# Mutating a minibinder against a flavin reductase-like protein

The target is a flavin reductase-like domain-containing protein from Candidatus Melainabacteria bacterium.

Target sequence: MNQTGETAVTTETAQKEGLGKALGRIASGVFLVSFTKDGKKDGMLSTFVMQGGFDAPVVVVAVNNKRPLLDVLKPGDTFVVNVMSKANMDVYKSFAKPFQEGMDRYEGIALKDGTEHPVLANGVSYITCKVMSYAPATDHQLLIAEAIDGEQLTEEEPMIHLRKNGFGY

Starting minibinder: MSDVPPQERFGQRMSLVLIAVDKLVKERGLATEEEIRERLEELVKEYGIEPFSEEEMQEMVEDAKEELERELEELKNQ

Co-folded model of the target and the binder:
């Protein structure tokens, strides 16, 4: 038993490590998903954004099942995906802070004027999205949305994120 | 233990790595893993973030070291 159990555990560990490394080679960007609900600006940093179609253009955002966003954004609601670069350090600094009641995460962050939802004025680009549906994917929901508007705002290079182990963010 | 959702927790982790690297690049020097860890621990305190596990902190240190080396090499080529 011990020898067989040891071997089986060792084999499974090696297979899981191999899969984790392989999944970690899936490159992603770094994004701010932003929205306004009841006059309050909100958002989340995400690396799980991909394009999922052309006609109509579709964006998919994998959202952890524990995120409050899932109670806020319903089919028909809109939100923004901001493509970020290293030039957006003020955003990284703000979204690192623990949530506090009454805080404005966008204080001191340059936003495009006249938009319904926060749009980073100095991000690489933004994409205004309309929620179509959610599809469950075990510990995440796949937020499927139509890309309805957008613009490239700067020539900064998009931030690239790679994981050493794809069993985490 | 904090109830911060895992995706938000990762955002905190990634942001601190980037902040630490940005500071170190501005100082124009390589840093040892110990120096990087010290900077990350200072940021954890400064931001009021729940401390990371040893495994998480070691991964953050490694990520920061790799990114720092990349950014300093880019400056060398400008």
């Amino acid at each position: 038993m011990n020898q067989t159990g040891e071997t089986a555990v060792t084999t499974e560990t090696a297979q899981k490590e191999g899969l984790g490394k392989a999944l970690g080679r899936i490159a992603s960007g770094v994004f701010l998903v932003s929205f306004t609900k009841d006059g309050k600006k909100d958002g989340m940093l995400s690396t799980f954004v991909m394009q999922g179609g052309f006609d109509a253009p579709v964006v998919v955002v994998a959202v952890n099942n524990k995120r409050p966003l899932l109670d806020v954004l319903k089919p028909g609601d809109t939100f923004v995906v901001n493509v970020m670069s290293k030039a957006n350090m003020d955003v990284y600094k703000s979204f690192a802070k623990p949530f506090q009641e009454g805080m404005d995460r966008y204080e001191g962050i340059a936003l495009k004027d006249g938009t319904e939802h926060p749009v980073l004025a100095n991000g690489v680009s933004y994409i205004t999205c309309k929620v179509m549906s959610y599809a469950p994917a075990t510990d995440h929901q796949l937020l499927i949305a139509e890309a309805i508007d957008g613009e490239q705002l700067t020539e900064e290079e998009p931030m690239i994120h790679l994981r050493k182990n794809g069993f985490g963010y | 233990m904090s109830d911060v959702p895992p995706q938000e927790r990762f955002g905190q982790r990634m942001s601190l790595v980037l902040i630490a690297v940005d500071k170190l690049v501005k100082e124009r020097g390589l840093a040892t893993e110990e120096e990087i860890r010290e900077r990350l621990e200072e940021l954890v305190k400064e931001y009021g973030i729940e401390p990371f596990s040893e495994e998480e902190m070691q991964e953050m240190v490694e990520d920061a070291k790799e990114e720092l080396e990349r950014e300093l090499e880019e400056l060398k080529n400008q």

Every structure and outcome here comes from computation, and none from measurement.

## Gly11 to Met

Gly11, in the binder's first helix, only grazes the target's Leu45. What happens when it becomes methionine?

Predicted binding is far weaker, and no reliable bound arrangement emerges. A long side chain may be hard to accommodate in this design, though there are no contacts to confirm it. The starting sequence remains the baseline.

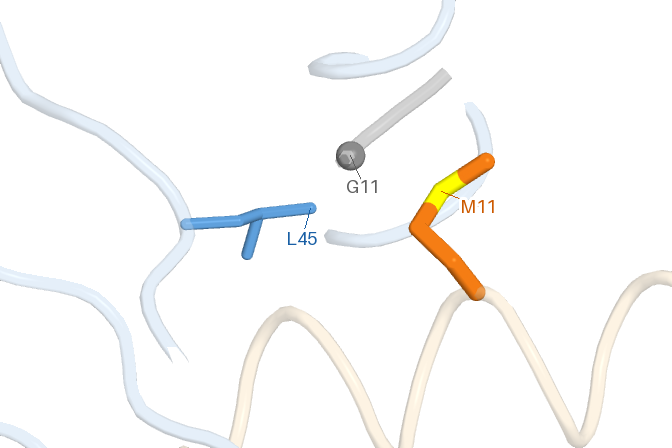
Gly11 to Met, overlaid on the baseline pose near target Leu45, with the old residue gray, the new one orange and the target blue. In every panel, a dashed line is a polar contact in that particular model; only those that persist from model to model count as bonds in the text.

## Gln7 to Glu

In the same helix, Gln7 hydrogen-bonds to the backbone of target Ala62 and Asn64, and rests against Asn64, Arg67 and Tyr169. How does glutamate, similar in shape but negatively charged, compare?

Predicted binding is about the same, so the baseline stays. Glu7 lies against target Arg67 and forms a salt bridge with it, but gives up glutamine's other contacts. The gain and the losses plausibly cancel.

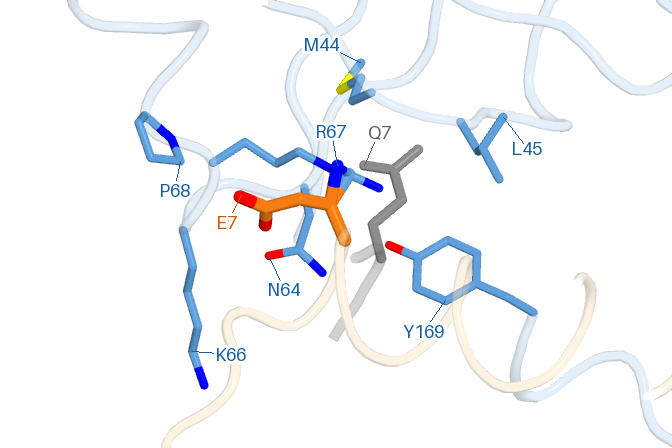
Gln7 to Glu, among target residues including Asn64, Arg67 and Tyr169.

## Ile49 to Ala

Ile49 sits in the loop after the binder's second helix, leaning on target Pro98. What does trimming it to alanine do?

The result is a much poorer predicted binder and is dropped. It cannot be placed on the target with confidence. Alanine's methyl group may be too short to sustain the contact with the proline ring, and it offers no polar interaction in exchange.

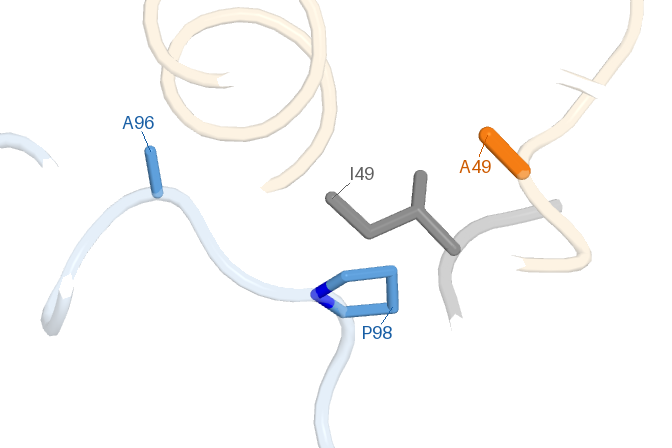
Ile49 to Ala, beside target Ala96 and Pro98.

## Ile19 to Leu

Ile19, on the binder's first helix, lies against target Lys93. Leucine has the same atoms, branched one carbon farther from the backbone. Does the difference matter?

This mutation is computed to be strongly unfavorable, and isoleucine stays. With no dependable pose, contacts cannot explain the size of the effect. The position may be sensitive to shape as well as hydrophobicity.

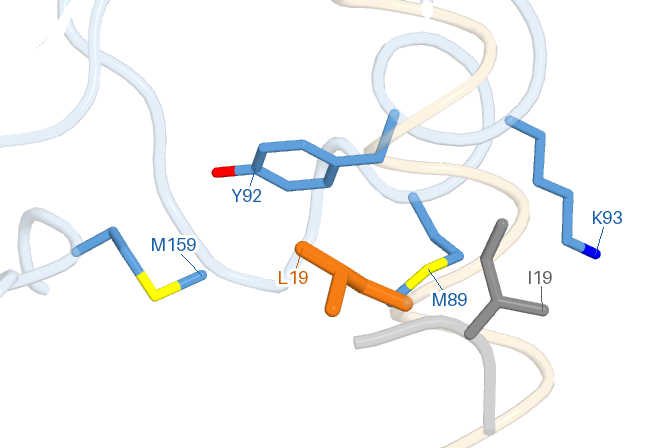
Ile19 to Leu, overlaid on the baseline pose with target Met89, Tyr92, Lys93 and Met159.

## Gly48 to Tyr

The binder's loop residue Gly48 just brushes target Pro98. What comes of putting tyrosine here?

The design underperforms in silico and is set aside. Tyr48 scarcely reaches Pro98 either, although its neighbor Ile49 picks up contact with target Ala96. These contacts do not account for the decline. One possibility is that the loop prefers backbone angles that glycine adopts more easily.

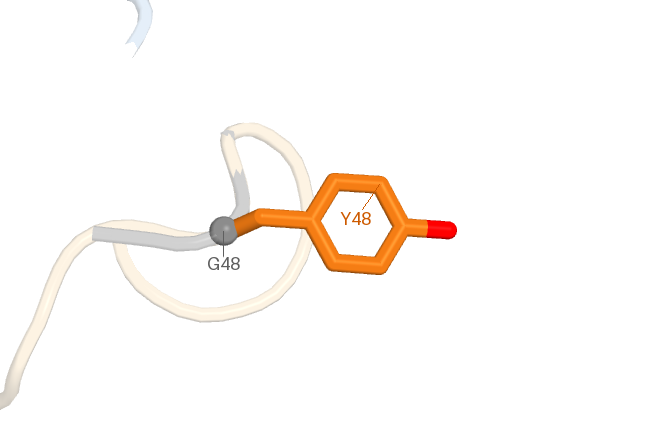
Gly48 to Tyr, with no target residue near enough to show.

## Gln7 to Asp

The baseline's Gln7 still hydrogen-bonds to the target backbone at Ala62 and Asn64, and touches Asn64, Arg67 and Tyr169. How does aspartate fare in its place?

Predicted binding is stronger, and this design becomes the baseline. Asp7 loses those hydrogen bonds but forms a salt bridge with target Arg67 while staying against both Arg67 and Tyr169. Binder Gln12 also gains a hydrogen bond to the backbone of target Ala96. Glutamate makes the same salt bridge without a net benefit, so the shorter acid may suit the site because it pairs with the arginine without giving up the tyrosine.

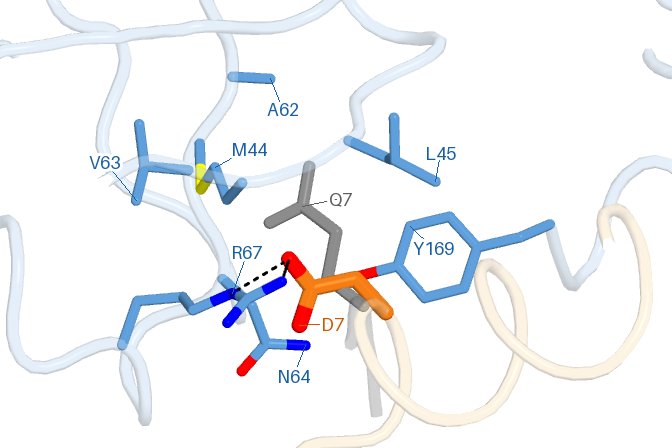
Gln7 to Asp, with target residues including Ala62, Asn64, Arg67 and Tyr169.

## Ser53 to Thr

Ser53 lies in a binder loop and has no consistent contact with the target. Does threonine's extra methyl group change anything?

The design performs about like the baseline in silico and is not carried forward. Thr53 finds no lasting partner on the target either, which is probably why this conservative swap matters so little.

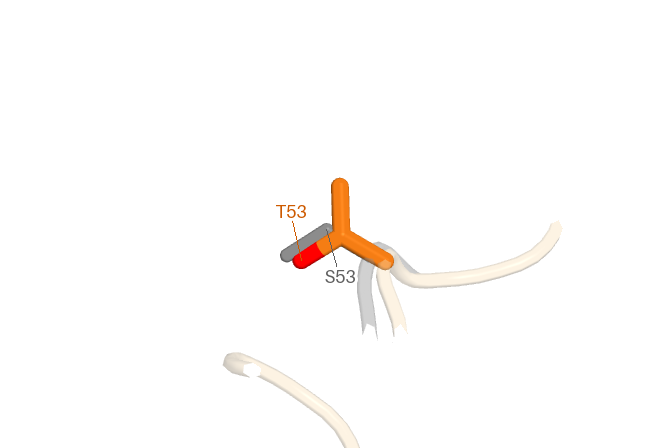
Ser53 to Thr, with no target residue within drawing range.

## Gly11 to Met, alongside Asp7

With Asp7 in the binder, Gly11 still makes only glancing contact with target Leu45. How does methionine do in this setting?

The mutation is predicted to weaken binding, so glycine stays. Met11 settles against target Leu45 and Thr47, but binder Phe10 loses its own contact with Thr47. Binder Ser15 also loses its hydrogen bond to the backbone of target Tyr92 and its contact with Ala96. In this background, making room for methionine seems to cost more along the helix than it returns.

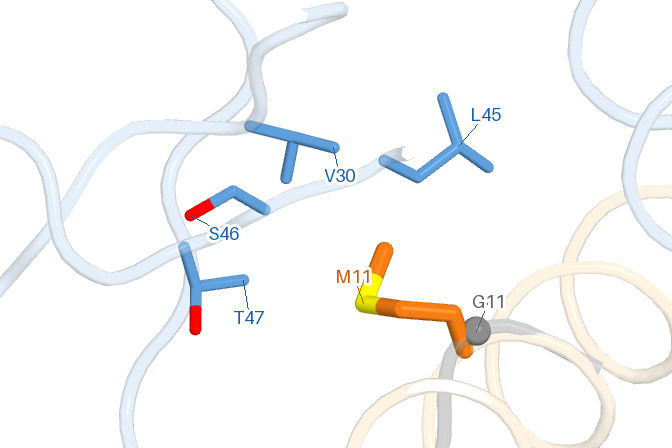
Gly11 to Met, surrounded by target Val30, Leu45, Ser46 and Thr47.

## Glu71 to Arg

On the binder's third helix, Glu71 forms a salt bridge with target Lys86. What if arginine reverses the charge?

Predicted binding hardly changes, and the baseline keeps glutamate. Arg71 rests against Lys86 despite their like charges. Elsewhere, binder Ile19 gains contact with target Met89, while binder Phe10 and Met14 part from target Thr47 and Tyr92, respectively. The original salt bridge probably contributes little, as is common when water can screen the charges.

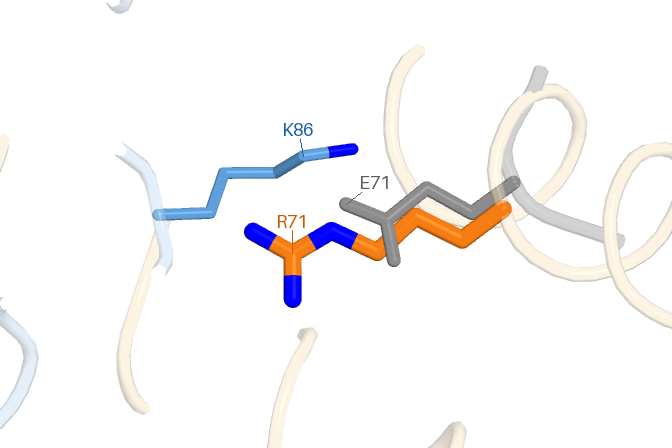
Glu71 to Arg, next to target Lys86.

## Tyr47 to Lys

Tyr47, in the binder's second helix, lies across target Lys93, Ala96 and Lys97. How does lysine behave in that spot?

It underperforms by a wide margin in silico, yields no trustworthy pose and is discarded. A likely reason is that an aromatic ring can cover the hydrocarbon stems of the target's lysines, whereas another lysine offers less surface and brings a repelling charge.

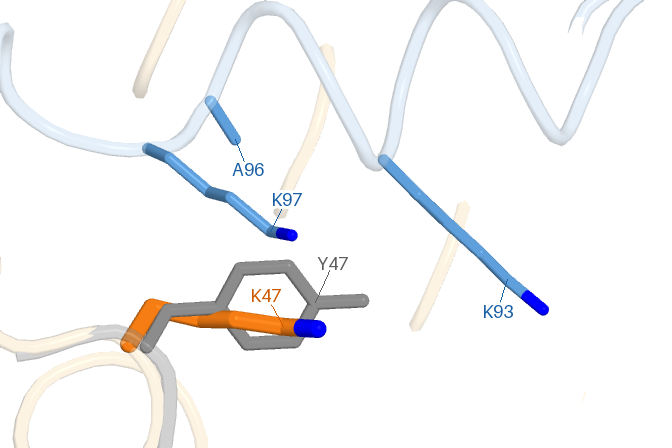
Tyr47 to Lys, with target Lys93, Ala96 and Lys97.

## Pro6 to Val

At the start of the binder's first helix, Pro6 lightly touches target Asn64, Lys66 and Tyr169. What follows from swapping it for valine?

The mutation is computed to be roughly neutral and is not kept. Val6 has no stable target contact, and the binder shifts. Its Glu8 trades a salt bridge with target Arg67 for contact with Pro98 and Phe99, including a hydrogen bond to the Phe99 backbone. Binder Asp7 leaves target Tyr169, and binder Phe10 leaves target Thr47. These exchanges appear to balance out.

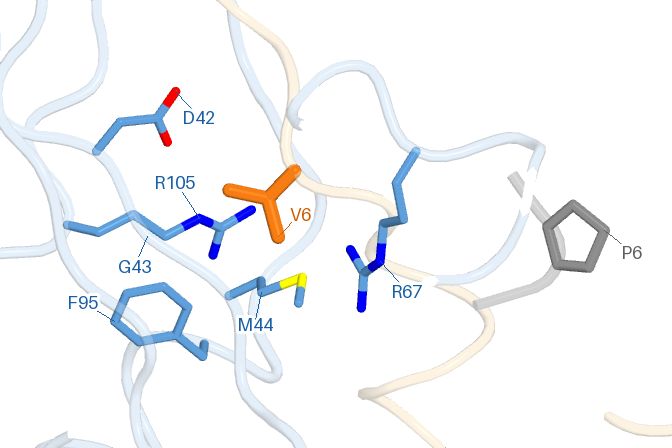
Pro6 to Val, with the earlier binder overlaid on the new pose and target residues including Met44, Arg67, Phe95 and Arg105.

## Ile19 to Glu

Binder Ile19 rests on target Lys93, a positively charged residue. What does negatively charged glutamate do there?

This design is a poorer predicted binder, so the baseline stands. Glu19 touches Lys93 but forms no salt bridge. Binder Ser15, Asp22 and Tyr47 lose contact with target Ala96, Met89 and Lys93, respectively. Together with the leucine result, this suggests that isoleucine's particular shape supports the packing around it.

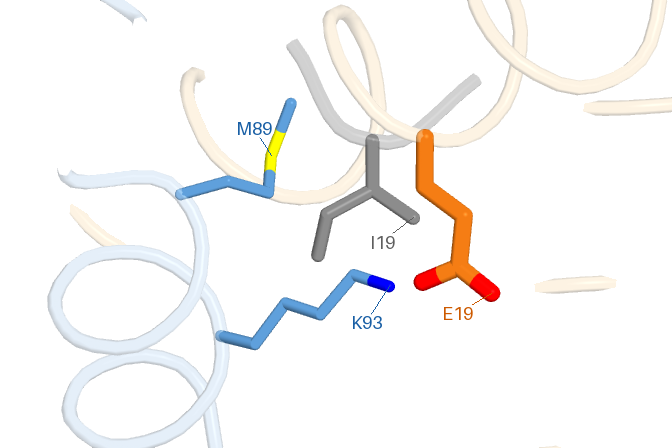
Ile19 to Glu, near target Met89 and Lys93.

## Asp7 to His

Binder Asp7 pairs its charge with target Arg67 and sits against Arg67 and Tyr169. How does a histidine ring compare?

Predicted binding is weaker, and aspartate stays. His7 touches target Arg67 and Pro68 and makes a backbone hydrogen bond to Arg67, but the salt bridge and the Tyr169 contact disappear. So does the salt bridge from binder Glu8 to Arg67.

Farther away, target His161 exchanges binder Phe10 for Met14, which leaves target Tyr92, and binder Glu59 gains a hydrogen bond to target Asn165. The lost charge pairing probably outweighs the additions.

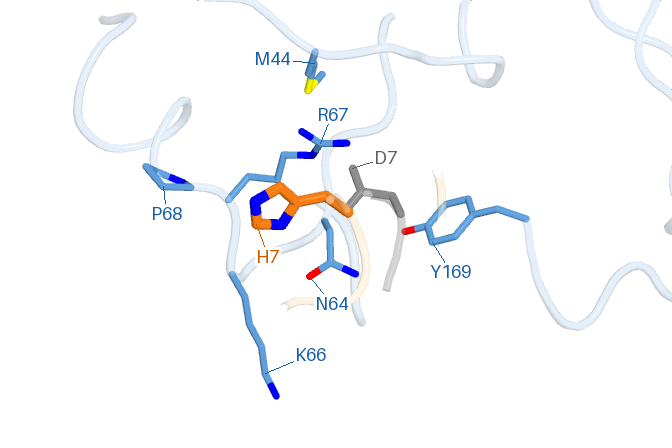
Asp7 to His, among target residues including Asn64, Arg67, Pro68 and Tyr169.

## Ile49 to Asn

In the binder's loop, Ile49 makes a hydrophobic contact with target Pro98. What happens with asparagine, which is polar?

The design outperforms the baseline in silico and replaces it, now carrying both Asp7 and Asn49. Asn49 keeps the Pro98 contact and adds a hydrogen bond to the backbone of target Ala96. Binder Leu16 takes over from Gln12 against Ala96, Gln12 loses its hydrogen bond there, and binder Met14 loses touch with target Tyr92. Unlike alanine, asparagine seems large enough to preserve the packing, and its amide may help anchor the loop.

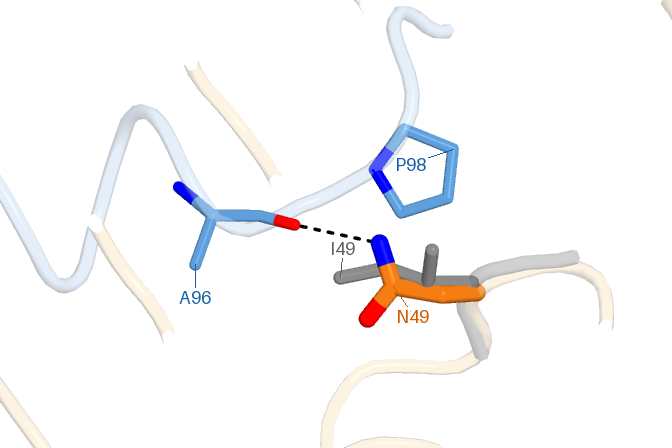
Ile49 to Asn, beside target Ala96 and Pro98.

## Gly11 to Met, alongside Asp7 and Asn49

In this baseline, binder Gly11 skims target Leu45 and Phe95. What does methionine do here?

The mutation is predicted to strengthen binding and is kept. Met11 again nestles against target Leu45 and Thr47, and binder Ser15 again loses its hydrogen bond to target Tyr92. This time, however, Ser15 stays against target Ala96, binder Gln12 regains contact with Ala96, and binder Pro5 meets target Arg67.

Only Asn49 separates this design from the previous Met11 design, so the predicted value of methionine depends on that loop residue. Perhaps the altered loop lets the helix sit in a way that accommodates the added bulk.

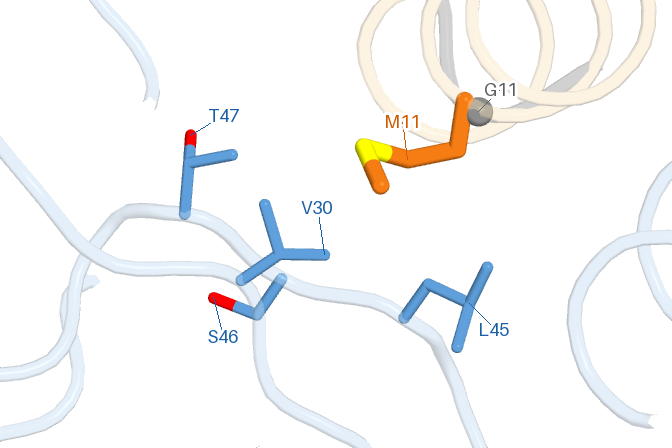
Gly11 to Met, with target Val30, Leu45, Ser46 and Thr47.

## Gln7 to Asp, Gly11 to Met and Ile49 to Asn together

The best design overall carries these three mutations. Its predicted binding is far stronger than that of the starting design, and its interface is modelled with confidence.

Final minibinder: MSDVPPDERFMQRMSLVLIAVDKLVKERGLATEEEIRERLEELVKEYGNEPFSEEEMQEMVEDAKEELERELEELKNQ

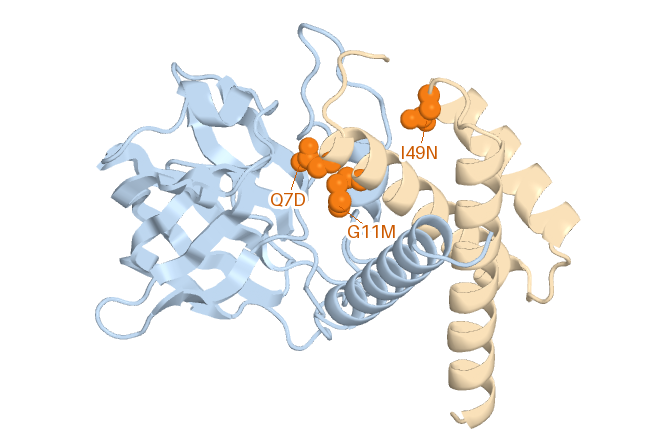
The final complex, with the target pale blue, the binder pale orange and the mutated side chains as orange spheres.

## What this target wants from a binder

The predictions favor an interface carried mainly by the binder's first helix. Near its start, they favor a short acid at position 7, which pairs with target Arg67 while touching Tyr169. Neighboring Glu8 forms salt bridges with target Arg67 and Arg105. Farther along, binder Phe10, Met14 and Leu18 supply hydrophobic contacts, although no mutation tests them. At position 19, isoleucine is preferred against target Lys93.

A second patch spans binder positions 47 to 49. Here the predictions favor tyrosine at 47 across the target's lysines, glycine at 48, and asparagine at 49 to reach both target Pro98 and the Ala96 backbone. With Asp7 and Asn49 present, they also favor methionine at 11 against target Leu45 and Thr47.

The binder choices computed to be unfavorable are histidine at 7, leucine or glutamate at 19, lysine at 47, tyrosine at 48 and alanine at 49, while the swaps tried at 6, 53 and 71 make little difference. Methionine at 11 is also disfavored without Asn49, so added bulk there is best judged together with the loop.